Side-chain replacements in a nanobody against XisI

The target was the XisI protein from Cyanophyceae: MDTMMFYQNTVEKILKDYAEIPYSYGDIRQYVIVDAERTHFLLFNEGWNGKKRVHGVVTHVEIRDSKLWIHFDGTEDGITDELVTAGISKENIVLAFHPPQVRQHTGYAIA

The starting nanobody, numbered sequentially along its chain, was: EVQLVESGGGVVQPGGSLRLSCVASRITENFLGMAWYRQTPGNQRDWLATIRFTGRTYYADSVKGRFTVSRDNAKNTVYLQMNSLRPEDTALYYCRDTSNDYWGQGTLVTVSS

The two are predicted to dock like this:
């Protein structure tokens, strides 16, 4: 399995496994959206909490320049540790929700 | 392919405790998430708890504070510690490999006086 396919499969599996964890409130489903090129992976929630509409992106990961760019991660404890434990090197993960000045202090890639 | 075997079910009085085990038949590096469910006759399986391979846990409100999920990756085993059991906890309990969508055969827990 080449590196690109390993990244794609790992991100998709981690997010789909998160999507199986039910919300404790409302009538909300989670699912993973992948673009045609399999470079963008979104964990999305959709549904209702009573009369309130729930609709949004929980996590957004992009594979760009042979690295994982985490643009947004609203999971409670984040997916970064799971990516590392799954075998993705910290130097290939960009915490893109931080400005570059902050990234240089995290131990992850700046870009 | 993984086979999952639950054990530890039985009959217990209200207020009692049981510890369920779920053993995976072989080691897999893709052991990303394991979950416990339960089912009463005529109903869908209810999610109870999830444990991620990092050890992070999630619980349904109905069992939070009473049930604890844990894992021993060296033994390919996930546990469900059930305390303060109530008659409504009577059910067939399943473990599930959520990453690969494998289910065990279930272990019966009966809580009755």
């Amino acid at each position: 399995m080449d590196t690109m396919m390993f990244y794609q499969n790992t991100v998709e599996k981690i997010l789909k496994d998160y999507a199986e964890i039910p919300y404790s409130y409302g009538d909300i489903r989670q699912y993973v959206i992948v673009d045609a090129e399999r470079t963008h992976f979104l964990l999305f929630n959709e549904g209702w909490n009573g009369k309130k509409r729930v609709h949004g992106v929980v996590t957004h990961v992009e594979i760009r320049d042979s690295k994982l760019w985490i643009h947004f991660d609203g999971t409670e404890d984040g997916i970064t540790d799971e990516l590392v434990t799954a075998g993705i090197s910290k130097e290939n993960i960009v915490l893109a929700f931080h400005p570059p000045q902050v990234r240089q202090h995290t131990g992850y890639a700046i870009a | 392919e993984v086979q999952l075997v639950e054990s530890g079910g039985g009959v217990v009085q209200p207020g009692g405790s049981l510890r369920l085990s779920c053993v995976a038949s072989r080691i897999t590096e893709n052991f990303l998430g394991m979950a416990w469910y339960r089912q009463t006759p005529g109903n869908q399986r209810d999610w109870l708890a999830t444990i991620r391979f990092t050890g992070r846990t999630y619980y349904a409100d109905s069992v939070k504070g009473r049930f604890t999920v844990s894992r021993d990756n060296a033994k390919n085993t996930v546990y469900l510690q059930m305390n303060s059991l109530r008659p409504e906890d009577t059910a067939l309990y399943y473990c599930r490999d959520t990453s690969n969508d494998y289910w065990g055969q279930g272990t019966l827990v009966t809580v009755s006086s």

All structures and binding outcomes here were predicted by computer, and none was measured.

The first mutant carried T98V in the binder's CDR3, where threonine had hydrogen-bonded to target D17. The prediction was a better binder. Valine lay against target E20, while binder S99 took up a hydrogen bond to D17 and binder G33 and R52 lost their polar links to it. Binder F53 also reached target I14, so added nonpolar contact may explain the gain. This mutant became the parent sequence, the base for further replacements.

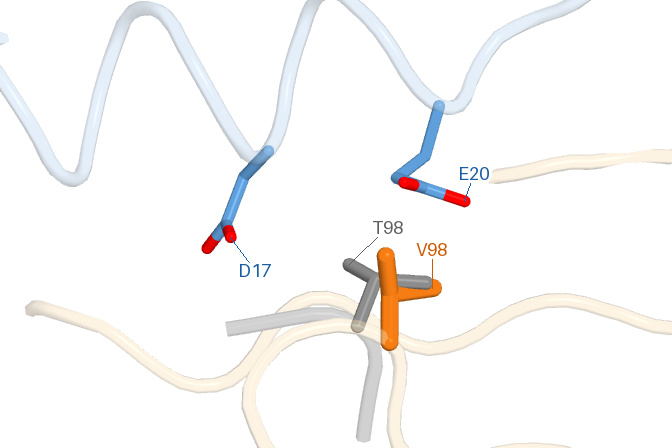
T98V is shown with target D17 and E20, with the old side chain gray, the new one orange and target residues blue. Only one of the repeated predictions is pictured each time, with dashes for its possible hydrogen bonds; the description keeps to bonds found in a majority of the models.

R52F replaced a CDR2 arginine that hydrogen-bonded to the backbone of target I14, rested on D17 and Y18, and formed a salt bridge with E82. It merited a look because it greatly impaired predicted binding. The ring touched target D17, Y18, I21 and E82, but the pose shifted and binder F53 and R56 lost contacts. In these surroundings, packing apparently could not repay the lost polar bonds.

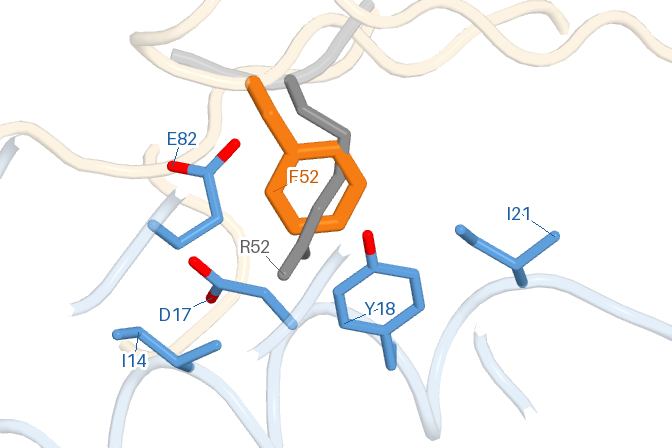
R52F is shown with target I14, D17, Y18, I21 and E82.

T50Y enlarged a CDR2 residue that sat against target I21. With the parent sequence as the baseline, computed affinity fell sharply. No reliable binding arrangement emerged, possibly because the ring needed more room than the site offered.

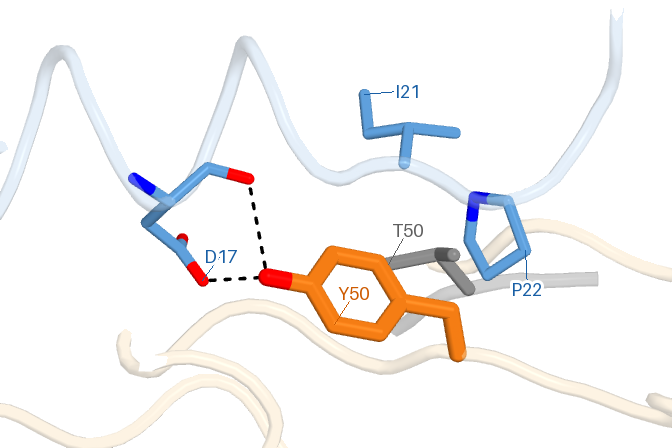
T50Y is shown with target D17, I21 and P22.

F31Q changed a CDR1 residue that had no consistent contact with the target. It was predicted to be roughly neutral. Glutamine made no lasting contact either, which likely explains the indifference. Binder L32 gained contact with target D17, and binder F53 left target I14. The replacement was not kept.

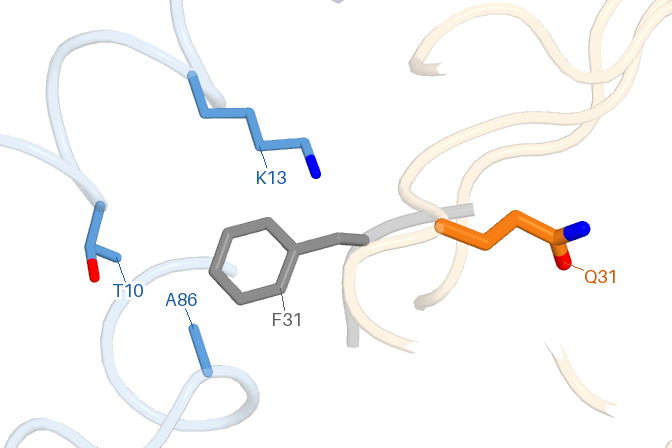
F31Q is shown with target T10, K13 and A86.

Y58T removed a CDR2 ring that leaned on target I21. It was notable for a large loss of predicted binding. The mutant could not be placed with confidence, and threonine may have been too short to cover the isoleucine.

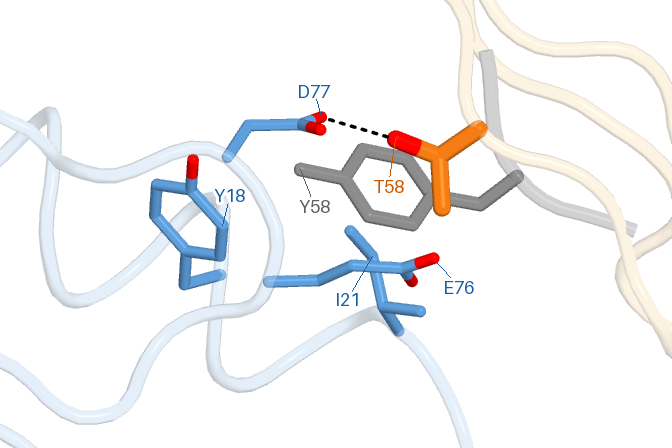
Y58T is shown with target Y18, I21, E76 and D77.

R52Q put a neutral amide in place of the arginine that engaged target I14, D17, Y18 and E82. Relative to the parent sequence, modelled affinity dropped steeply. No dependable pose was found. Glutamine offers neither a positive charge nor a broad packing face, which may be why.

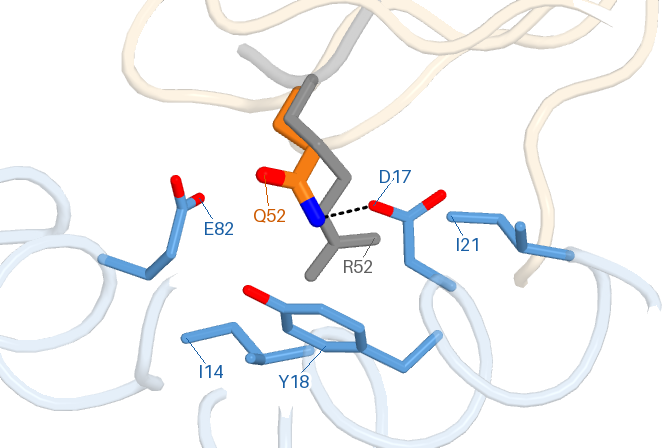
R52Q is shown with target I14, D17, Y18, I21 and E82.

The next mutant combined F31W, T50Q and R52K. Binder F31 had lacked a steady partner, T50 had touched target I21, and R52 had spanned target I14, D17, Y18 and E82. The forecast was a much worse binder. Tryptophan met target K13, and glutamine bonded to the backbone of target D17 and touched E20. Lysine held only target E82. The new contacts apparently did not offset those lost, although this mutant alone could not assign the blame.

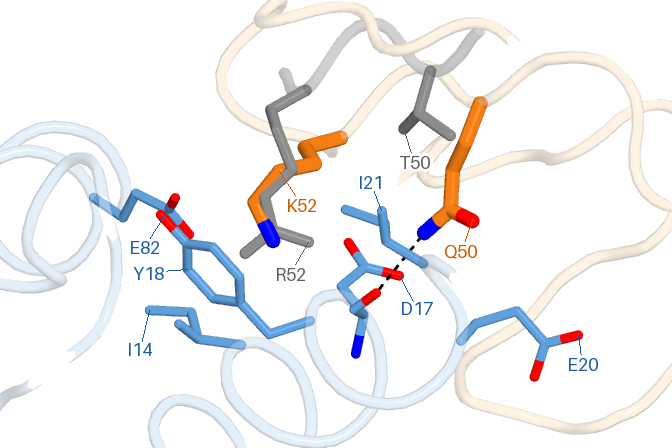
R52K and T50Q are shown with target I14, D17, Y18, E20, I21 and E82.

R52K was then made alone, at the same arginine between target I14, D17, Y18 and E82. It deserved attention because this conservative replacement severely weakened predicted binding. Lysine kept the salt bridge to target E82 and lost the rest. Charge alone therefore seemed insufficient without arginine's flat guanidinium group, which can both pack and donate hydrogen bonds.

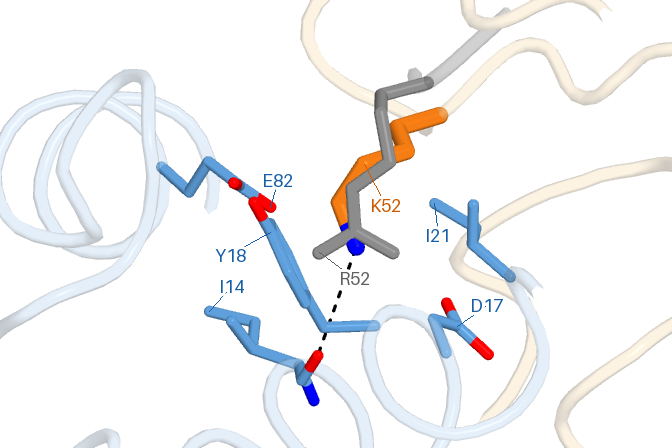
R52K is shown with target I14, D17, Y18, I21 and E82.

R52P, Y58F and S99T came together, altering that arginine, the tyrosine on target I21 and the serine bonded to target D17. Against the parent sequence, expected affinity was far lower. No trustworthy complex was obtained. Proline removed the arginine's bonding groups and may have distorted CDR2, but the effects of the replacements could not be separated.

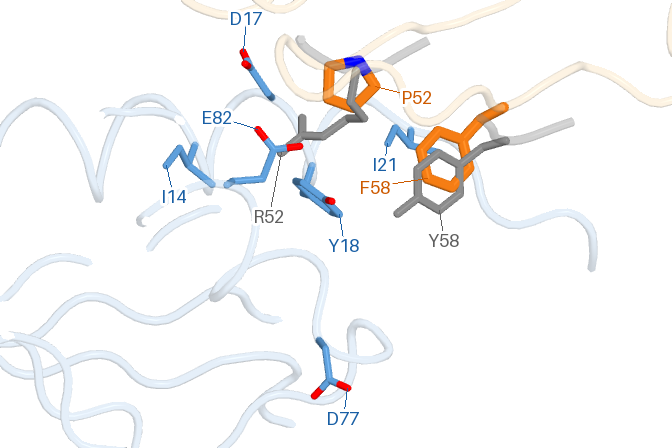
R52P and Y58F are shown with target I14, D17, Y18, I21, D77 and E82.

S99A deleted the CDR3 hydroxyl that hydrogen-bonded to target D17. The computed verdict was a worse binder. Alanine only grazed target K13 and D17, suggesting that the hydroxyl's bond had been useful.

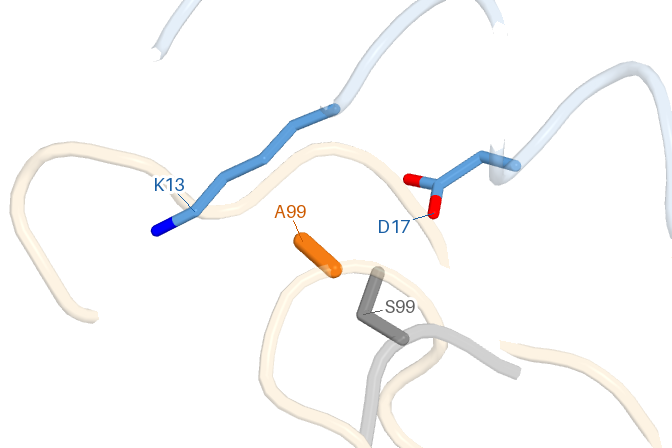
S99A is shown with target K13 and D17.

R56K exchanged a CDR2 arginine that lay against target D77 and formed a salt bridge with it. This one was worth a look because it improved predicted binding. Lysine still touched target D77, bonded to the backbone of G78, and formed salt bridges with D81 and E82. Its compact charged tip seemed to fit this acidic patch better. R56K joined T98V in the parent sequence.

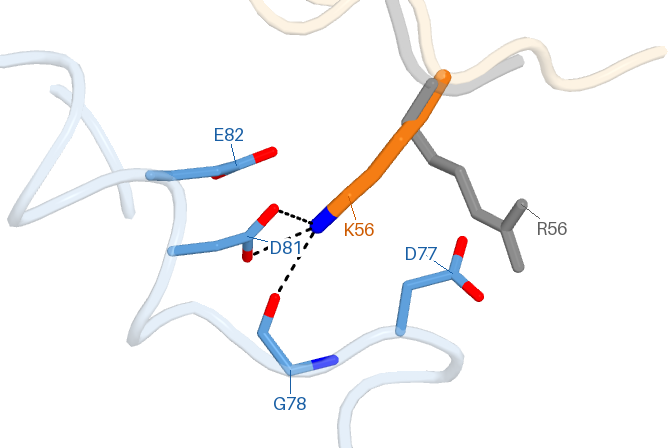
R56K is shown with target D77, G78, D81 and E82.

T50F returned to the threonine beside target I21. Compared with the updated parent sequence, it lowered modelled affinity greatly. As with tyrosine, no convincing pose emerged, which pointed to ring bulk as the likely shared problem.

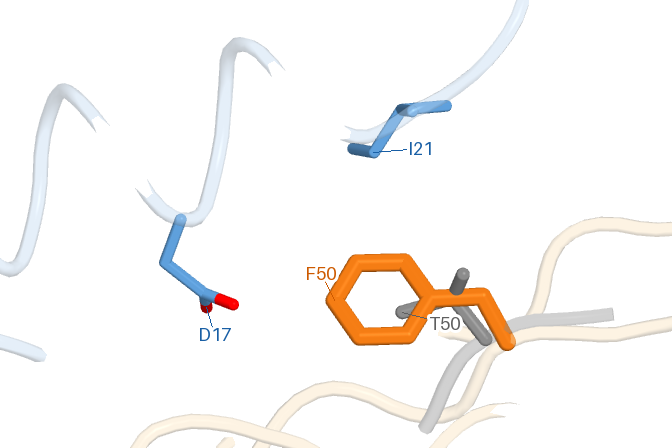
T50F is shown with target D17 and I21.

R52F was tried again with K56 present, where the arginine bonded to the backbone of target I14, touched Y18 and paired with E82. The prediction was again a far worse binder. This time the pose was uncertain, so the lysine evidently did not compensate for the exchange.

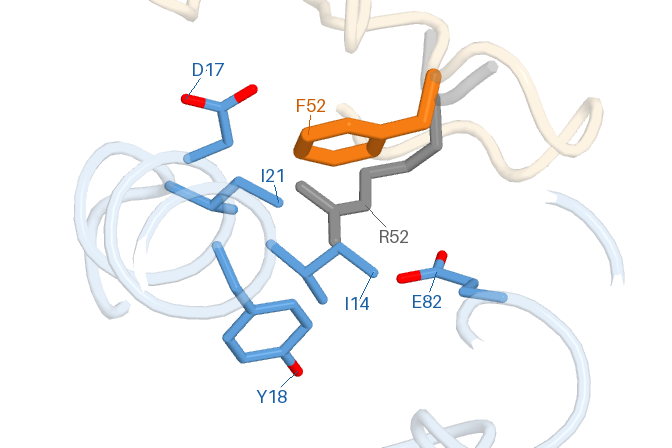
R52F, laid onto the earlier design's pose, is shown with target I14, D17, Y18, I21 and E82.

Another mutant combined G33S, R52F and Y58H. G33 in CDR1 had only brushed target D17, and R52 had held target I14, Y18 and E82. Y58 by then lay against target Y18 and I21 and hydrogen-bonded to D77. The combination was of interest because it strengthened predicted binding. Serine hydrogen-bonded to target D17, phenylalanine covered D17, Y18 and I21, and histidine stayed on I21. Binder F53 traded target E82 and T85 for K13.

Since R52F alone had fared so poorly in the same parent sequence, its effect depended on one or both companions. Serine may have anchored the pose, or the smaller histidine may have made room for the phenylalanine. All three replacements were carried forward.

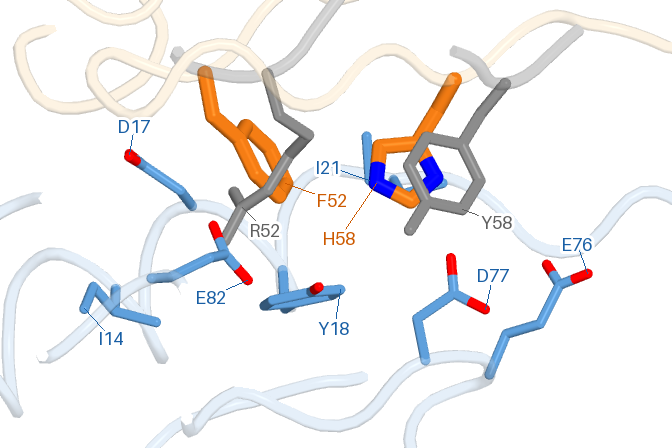
R52F and Y58H are shown with target I14, D17, Y18, I21, E76, D77 and E82.

F53D put an acid in place of a CDR2 ring that contacted target K13, I14 and A86. Computed affinity stayed near the level of the new parent sequence. Aspartate scarcely reached target E82 and T85, and binder S99 lost its bond to target K13. However, binder L32 settled against target K13, I14 and D17, perhaps standing in for the ring. The parent sequence kept F53.

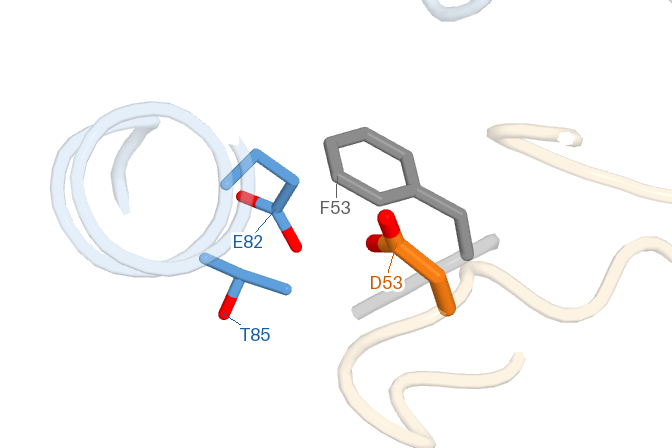
F53D is shown with target E82 and T85, with the old binder laid onto the new pose.

F53Q, K56Y and R96N were made together. F53 had touched target K13, I14 and A86, K56 had engaged target G78, D81 and E82, and R96 in CDR3 had formed a salt bridge with target E20. A much poorer binder was predicted, and no credible pose was found. Removing positive charges that faced an acidic surface was a plausible cause, though no replacement was isolated.

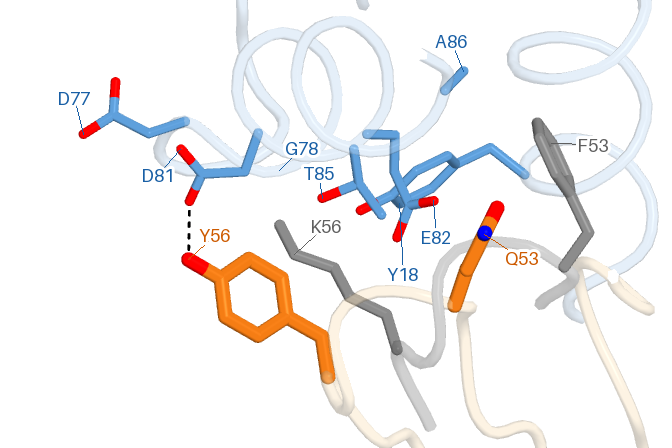
K56Y and F53Q are shown with target Y18, D77, G78, D81, E82, T85 and A86.

The best design carried G33S, R52F, R56K, Y58H and T98V, and was predicted to bind far better than the starting nanobody, in a confidently modelled complex: EVQLVESGGGVVQPGGSLRLSCVASRITENFLSMAWYRQTPGNQRDWLATIFFTGKTHYADSVKGRFTVSRDNAKNTVYLQMNSLRPEDTALYYCRDVSNDYWGQGTLVTVSS

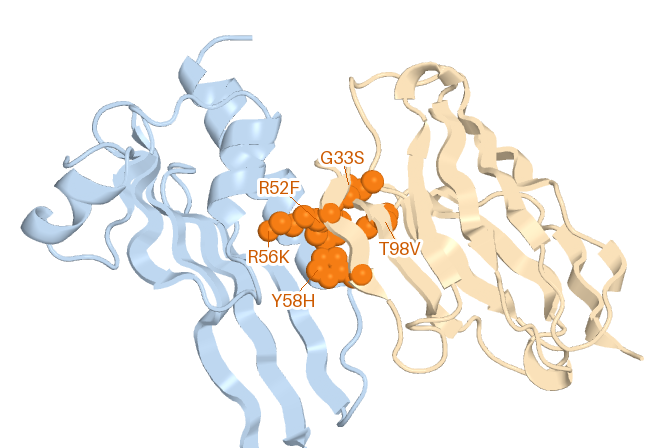
The whole final complex is shown with the target pale blue, the binder pale orange and the side chains that differ from the start as orange spheres.

Overall, the predictions favored a binder that covered target Y18, I21 and P22 and supplied polar partners for the surrounding acids. Binder W47, T50, F52 and H58 provided the cover. Lysine at binder position 56 suited target D81 and E82, binder R96 paired with target E20, and valine was preferred to threonine at binder position 98. Small hydroxyl side chains completed the interface, with binder S33 and S99 bonding to target D17 and binder T54 to target E82. Binder positions 31 and 53 each tolerated a polar replacement.

The predictions argued against aromatic rings at binder position 50, shrinking position 58 to threonine, removing the hydroxyl at 99 and, less certainly, giving up the positive charges at 56 and 96. At position 52 they favored either arginine or phenylalanine accompanied by S33 and H58, and disfavored every lone replacement tried.